Client: The target is an ester cyclase from a Chloroflexota bacterium: MPRMTLMTLERNRTSILRFFRDVIGAGNLDLLDEIAVEDYEDHVALSGQGRGREGLKLRVAKIRAAFQPRHELHDVIVDADRVAVHWTLSGVHSAEFLGLTPTRKRVEFDGVDIYTMRDGRMAAHWNVVDMWAFYRQVGGPIHK

The starting nanobody, numbered sequentially along its chain, is: EVQLVESGGGLVQAGGSLRLSCVASGITFGNNNMAWYRQPPGNERDWVATIFDKIAVYADSVKGRFTVSRDNAKNTLYLQMNSLEPEDTATYYCWDAQEDIWGQGTLVTVSS

Folding the sequences together gives this model.
């Protein structure tokens, strides 16, 4: 295996671990200037998130305000141009999220994020999140 | 022991402004989520805004009129309320999400 391939995998892994630990976990949004591209593309953008890296900063801020989250990372699967992460989020529902006013209830739900990587930086994002677990725990109004 | 004390409430005419304060003791603010709630007379407490670090999320009813900020050196959370309306009349409470504690509240009355 070429040494350049191993260095690429480690760079991609490091950027994503810093994203979950330092950006989402600690709220260091300015770190995104180092680990995300300016034209970042979010295929699952939140309403009102906006474009690019600035949009990602707002997304993270909304998630932090909504949950004060801690992520447990179960799997981090790294490729030359992508990283997939399976996680469990735990937190407290403390701000409006997806149309639900805060319930102050403790929540725990799983998700999988997939990032496209470019030069060791996050370039695009997809995810699937167990929103049923979230709604069941907070008593959401799906069928009120 | 964590305590939250609100102040700055009072009587104000519609269109006016007030600045509320919430002073915390027994906790370092840091990046803890803090929130403002309000309870109109005879009604439930309504969420107003939540702040994490310097980023705030607001209820639709107050967007553009209210601003949350904080001063970590003073362990103080602020709510700047502008363009006040009679419907903003309520007792305003601060809440610490990590400790799940409330202040005693400060009354804001907005007259016509």
């Amino acid at each position: 295996m070429p040494r350049m391939t191993l260095m690429t995998l480690e760079r991609n892994r490091t950027s994503i671990l810093r994203f979950f630990r330092d950006v989402i976990g600690a709220g260091n949004l300015d770190l995104l200037d180092e680990i995300a591209v300016e034209d970042y593309e979010d295929h699952v953008a939140l309403s009102g998130q906006g474009r690019g890296r600035e949009g990602l900063k707002l997304r993270v801020a909304k998630i932090r305000a909504a949950f004060q989250p801690r992520h447990e990372l179960h799997d981090v699967i790294v490729d030359a141009d992508r990283v997939a992460v399976h996680w469990t989020l735990s937190g407290v529902h403390s701000a409006e999220f997806l149309g639900l006013t805060p319930t102050r209830k403790r929540v725990e739900f799983d998700g999988v994020d997939i990032y496209t990587m470019r030069d060791g930086r996050m370039a695009a994002h997809w995810n699937v999140v167990d929103m049923w677990a979230f709604y069941r725990q907070v008593g959401g109004p799906i069928h009120k | 022991e964590v305590q939250l004390v609100e102040s700055g409430g009072g009587l104000v005419q519609a269109g006016g402004s007030l600045r509320l304060s919430c002073v915390a003791s027994g906790i370092t603010f840091g990046n803890n989520n803090m929130a403002w709630y309000r309870q109109p007379p005879g009604n439930e407490r309504d969420w107003v805004a939540t702040i994490f670090d310097k980023i705030a999320v607001y209820a639709d009813s107050v967007k553009g009129r209210f601003t949350v900020s904080r001063d970590n050196a003073k362990n103080t959370l602020y709510l700047q309320m502008n363009s006040l309306e009679p419907e903003d009349t309520a007792t305003y409470y601060c809440w610490d999400a990590q400790e799940d504690i409330w202040g005693q509240g400060t009354l804001v009355t907005v007259s016509s």

Consultant: Every structure and binding outcome here comes from computation rather than experiment.

Client: The first candidate is Asn33Gln, in the binder's CDR1. Asn33 hydrogen-bonds to the target's Ser94, Gln68 and the backbone of Arg64 and Ala65, and also rests against Gln68. What is the predicted consequence?

Consultant: Essentially unaltered binding, so the starting design stays. Glutamine keeps only the Arg64 bond, and the binder shifts. New contacts elsewhere, including a bond from its Tyr37 to the target's Ser94 backbone, may offset the losses.

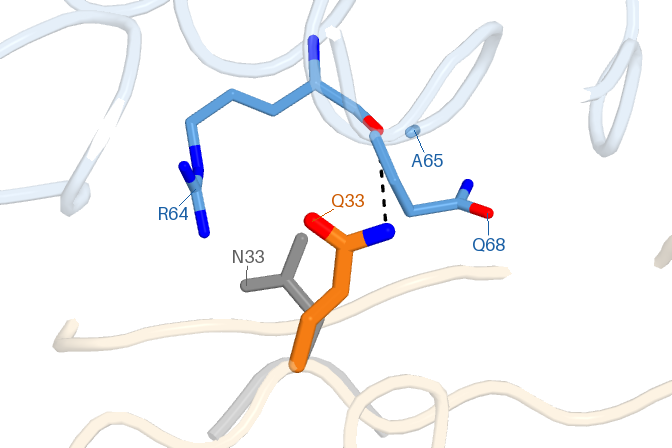
Asn33Gln near target Arg64, Ala65 and Gln68, with the old binder laid onto the new pose, the old side chain gray, the new orange and target residues blue. The close-ups each come from a single predicted structure, whose polar contacts are dashed; the description keeps to bonds found in a majority of the models.

Client: Val57 in CDR2 only grazes the target's Ala65, Ala95 and Glu96. Is Val57Met bad news for binding?

Consultant: Yes, the prediction is worse. Methionine packs against Glu96, but a long, flexible, nonpolar chain may gain little beside a charged residue.

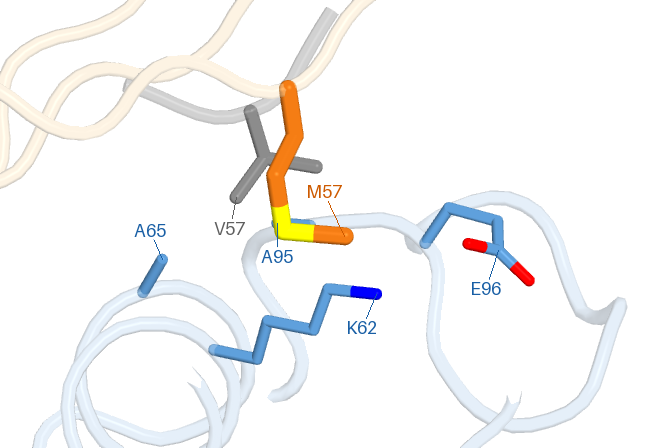
Val57Met with target Lys62, Ala65, Ala95 and Glu96.

Client: Trp95 in CDR3 lies against the target's Ser94 and Arg104. Which way does Trp95Glu move affinity?

Consultant: Downward; predicted affinity drops. Both Glu95 and the binder's Asp100 form salt bridges with Arg104, yet the ring's packing is gone. Exposed charge pairs compete with water and probably cannot replace that broad surface.

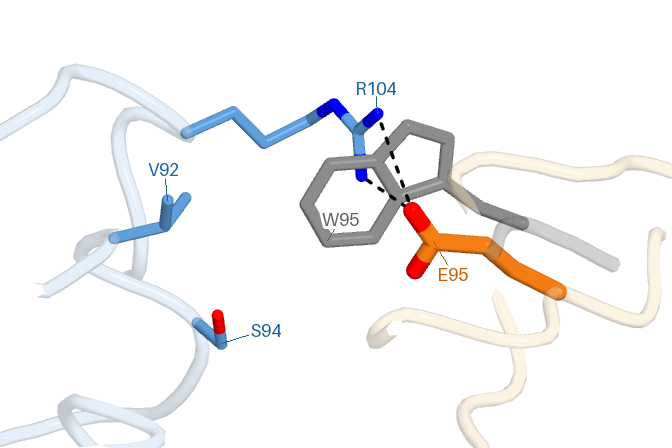
Trp95Glu with target Val92, Ser94 and Arg104.

Client: Asn32 in CDR1 just brushes the target's Gln68. Does Asn32Leu weaken binding?

Consultant: No, predicted binding looks unaffected, and the mutation is not kept. Leucine stays just as peripheral, and a new hydrogen bond from the binder's Gln98 to Gln68 brings no evident benefit.

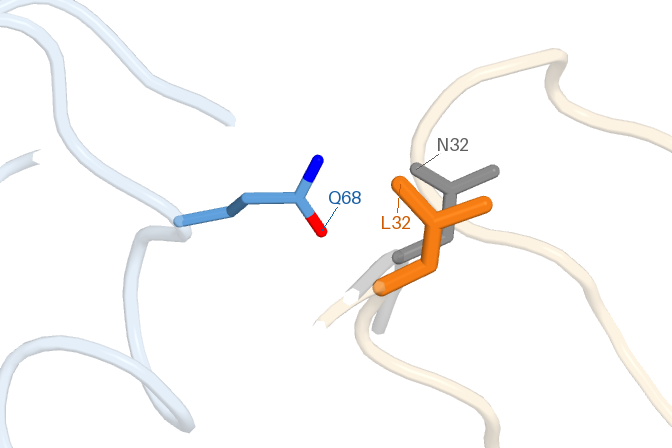
Asn32Leu beside target Gln68.

Client: Back to Asn33 and its bonds to Arg64, Ala65, Gln68 and Ser94. Is binding better after Asn33Pro, or not?

Consultant: It is predicted to be worse. Proline still touches Gln68, but has neither a side-chain amide nor a backbone NH. Losing all of the position's hydrogen bonds is the likely cost.

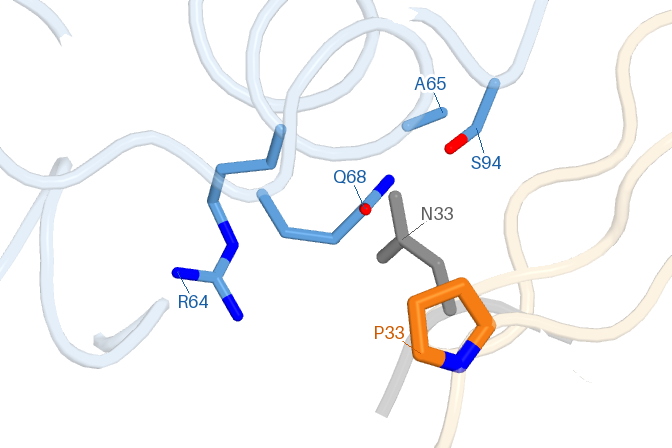
Asn33Pro with target Arg64, Ala65, Gln68 and Ser94.

Client: Asn33Leu replaces that same hydrogen-bonding residue. Summarise the effect on binding.

Consultant: Greatly reduced binding is predicted, with no reliable placement on the target. Leucine resembles asparagine in shape, but its side chain cannot hydrogen-bond, which probably leaves the target's polar groups unsatisfied.

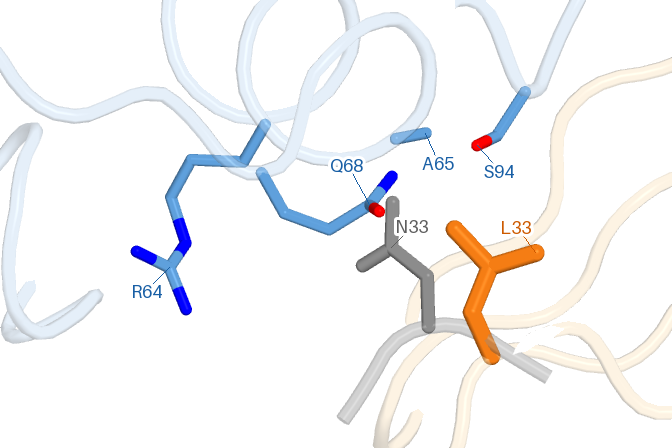
Asn33Leu with target Arg64, Ala65, Gln68 and Ser94.

Client: Phe52 in CDR2 sits against the target's Gly27, Arg64 and Ala65. Is Phe52Tyr bad news?

Consultant: Yes, binding is expected to weaken. Tyrosine hydrogen-bonds to Arg64 and the Gly27 backbone, and packs against Ala61, Arg64 and Ala65. Those contacts don't explain the decline, though stripping water from the hydroxyl may cost more than its bonds return.

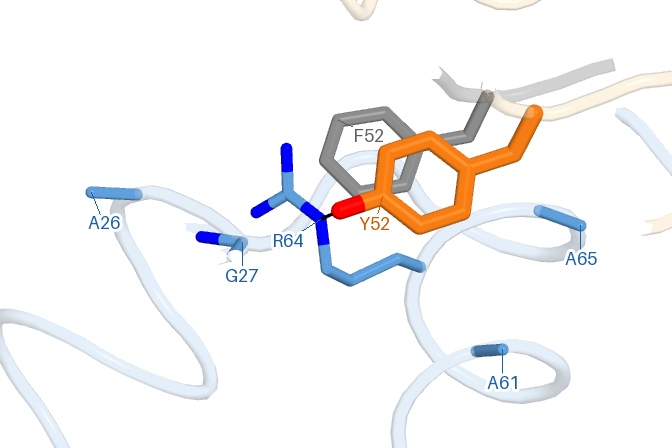
Phe52Tyr with target Ala26, Gly27, Ala61, Arg64 and Ala65.

Client: Ile55, also in CDR2, contacts Ala61 on a target helix. Predict the direction of affinity with Ile55Thr.

Consultant: Upward; affinity likely rises, and this candidate becomes the running best. Threonine touches the same Ala61, so the contacts leave the gain unexplained. Isoleucine's particular shape may fit awkwardly here.

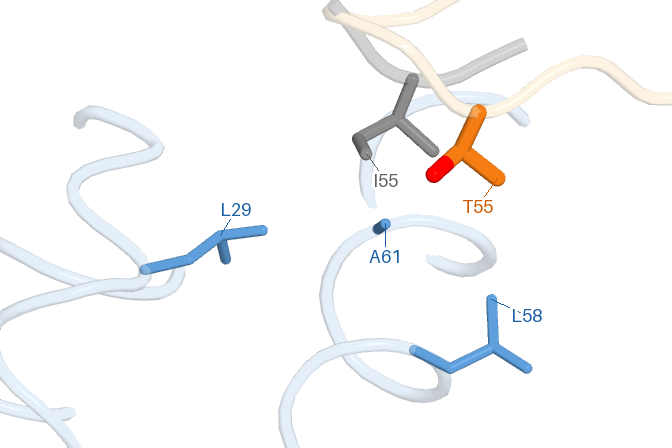
Ile55Thr with target Leu29, Leu58 and Ala61.

Client: With Thr55 in place, Phe52 touches the target's Gly27, Ala61, Arg64 and Ala65. Does Phe52Leu weaken binding?

Consultant: No, it strengthens predicted binding, so the running best now carries Leu52 and Thr55. Leucine packs against Arg64 and Gln68. The binder's Asp53 gains a salt bridge to Arg64, and its Asn31 a backbone hydrogen bond to Gln68, while Asn33 gives up its Arg64 bond and trades packing on Gln68 for Ser94. The smaller side chain may let both loops settle more comfortably.

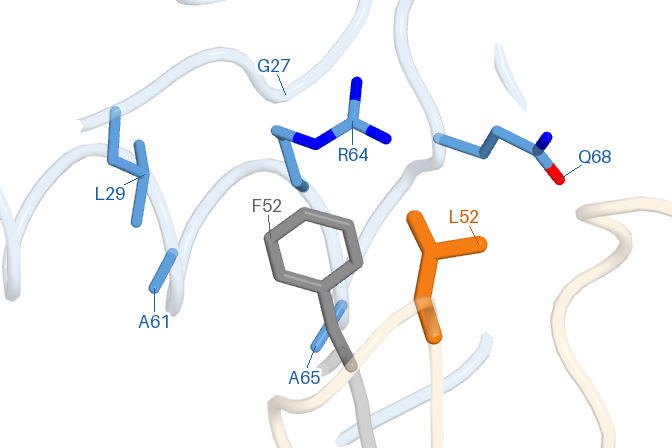
Phe52Leu with target Gly27, Leu29, Ala61, Arg64, Ala65 and Gln68.

Client: Thr55 still rests on Ala61. Is binding better after Thr55Ile, which restores the original residue?

Consultant: No, it is predicted to be far worse. The binder shifts, isoleucine lands on the target's Leu29 and Lys57, and CDR1 loses hydrogen bonds to Ala65 and Gln68. Isoleucine trails threonine with either neighbour at 52, and here it seems to disturb the whole arrangement.

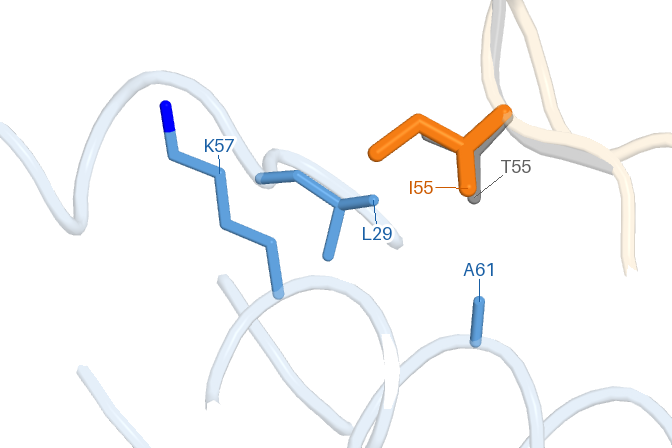
Thr55Ile with target Leu29, Lys57 and Ala61, the old binder laid onto the new pose.

Client: Asn32 remains at the fringe of Gln68. What is the consequence of Asn32Lys?

Consultant: Reduced binding is predicted. Lysine hardly reaches Gln68 either, and the binder's framework Tyr37 loses its hydrogen bond to the target's Arg104. Added positive charge may be unwelcome on a face bearing arginines, but that link is uncertain.

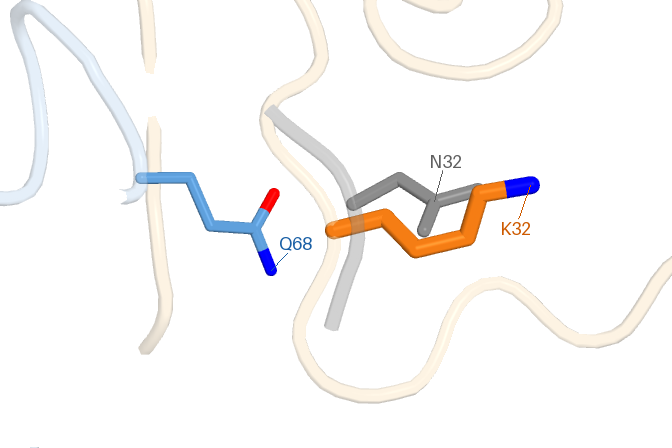
Asn32Lys beside target Gln68.

Client: Leu52 nestles against the target's Arg64 and Gln68. Is Leu52Arg bad news?

Consultant: Yes, very bad news in the prediction, which yields no trustworthy bound arrangement. A long, positive side chain would plausibly repel Arg64 and crowd a spot that suits compact leucine.

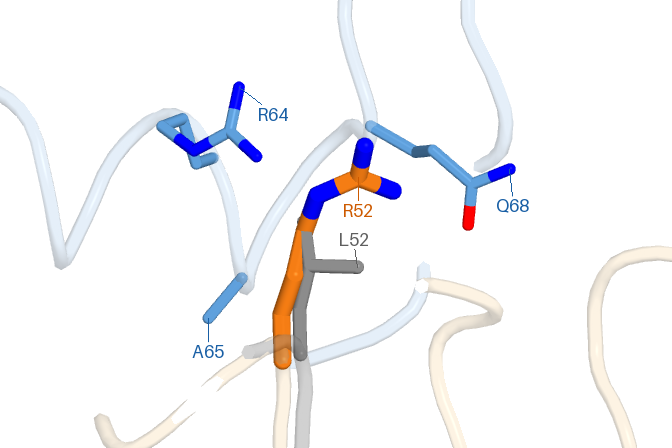
Leu52Arg with target Arg64, Ala65 and Gln68.

Client: Thr55 has just Ala61 as its packing partner. Which way does Thr55Phe shift affinity?

Consultant: Upward; predicted affinity rises, and the running best now has Leu52 and Phe55. The ring spreads across the target's Leu58, Ala61, Lys62 and Ala65. Small alanines likely leave it room to lie along the helix. Since isoleucine does worse than threonine, shape seems to matter more than hydrophobicity alone.

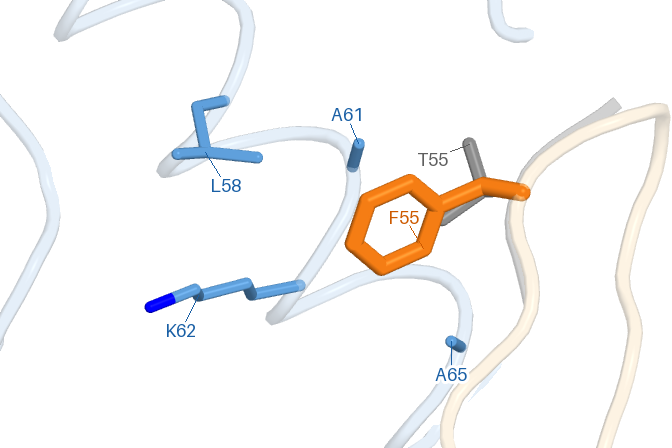
Thr55Phe with target Leu58, Ala61, Lys62 and Ala65.

Client: Asn33 now bonds to the target's Ala65 backbone, bonds to Gln68 through its own backbone, and packs against Ser94. Does Asn33His weaken binding?

Consultant: Yes, severely, according to the prediction, and no dependable pose emerges. Histidine can hydrogen-bond, but its rigid ring probably cannot match asparagine's geometry in this pocket.

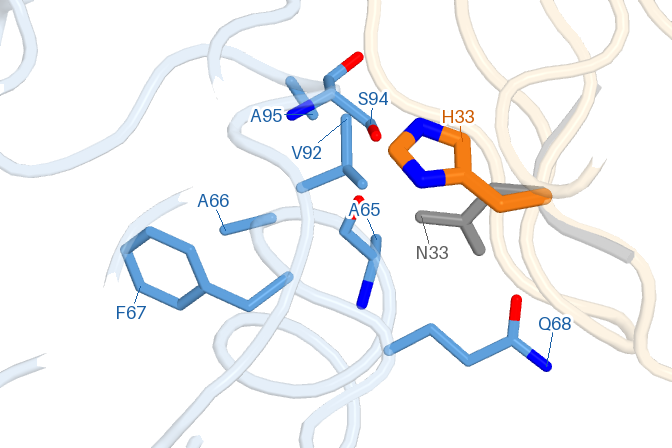
Asn33His laid onto the earlier design's pose, with target Ala65, Ala66, Phe67, Gln68, Val92, Ser94 and Ala95.

Client: Asn33Pro comes up again, now alongside Leu52 and Phe55, replacing those links to Ala65, Gln68 and Ser94. Is binding better, or not?

Consultant: No, it is predicted to be much worse. Proline merely packs against Gln68. The binder's Asn31 and Leu52 also lose their hold on Gln68, and its Trp95 loses the target's Val92, suggesting that Asn33 helps position its neighbours.

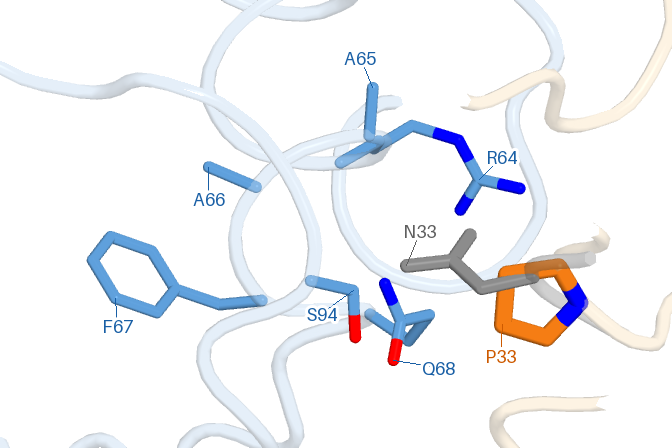
Asn33Pro with target Arg64, Ala65, Ala66, Phe67, Gln68 and Ser94.

Client: Asn32 still only skims Gln68. Summarise the effect of Asn32Thr.

Consultant: Predicted binding is about the same, so the running best stands. Threonine is equally marginal, and the binder's Leu52 loses a contact with Ala65 at no evident cost.

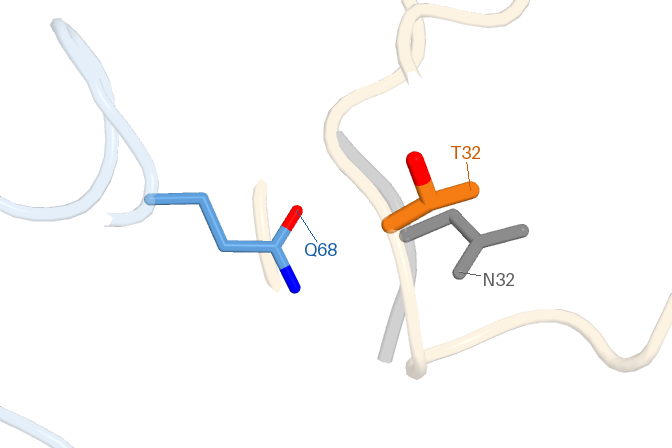
Asn32Thr beside target Gln68.

Client: Which design comes out best overall?

Consultant: The one carrying Phe52Leu and Ile55Phe, the latter reached by way of threonine. It is predicted to bind far better than the start, with a confidently modelled interface.

Its sequence is: EVQLVESGGGLVQAGGSLRLSCVASGITFGNNNMAWYRQPPGNERDWVATILDKFAVYADSVKGRFTVSRDNAKNTLYLQMNSLEPEDTATYYCWDAQEDIWGQGTLVTVSS

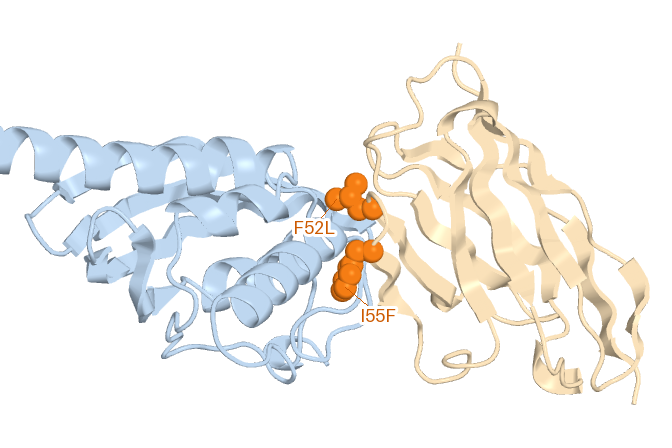
The whole final complex, with the target pale blue, the binder pale orange and side chains that differ from the start as orange spheres.

Client: What does this target want from a binder?

Consultant: The predictions favor nonpolar side chains shaped to the target's helix: an aromatic ring at binder position 55 across Leu58, Ala61, Lys62 and Ala65, and a compact leucine at 52 against Arg64, Ala65 and Gln68. Beside them, the binder's Asp53 pairs with Arg64. They also favor asparagine at 33, bonded to Ala65 and Gln68, and tryptophan at 95, covering Val92, Ser94 and Arg104.

The binder's Tyr37 and Trp102 also meet Arg104, its Thr50 bonds to the Ser94 backbone, and its Trp47 covers Ala95, Glu96, Thr101 and Pro102, though none of these four is varied.

The predictions disfavor proline, leucine or histidine at 33, tyrosine or arginine at 52, isoleucine at 55, methionine at 57 and glutamate at 95. Position 32 tolerates leucine or threonine, but lysine fares worse. An extra hydrogen bond or salt bridge does not by itself improve predicted binding here; fit appears to count for more.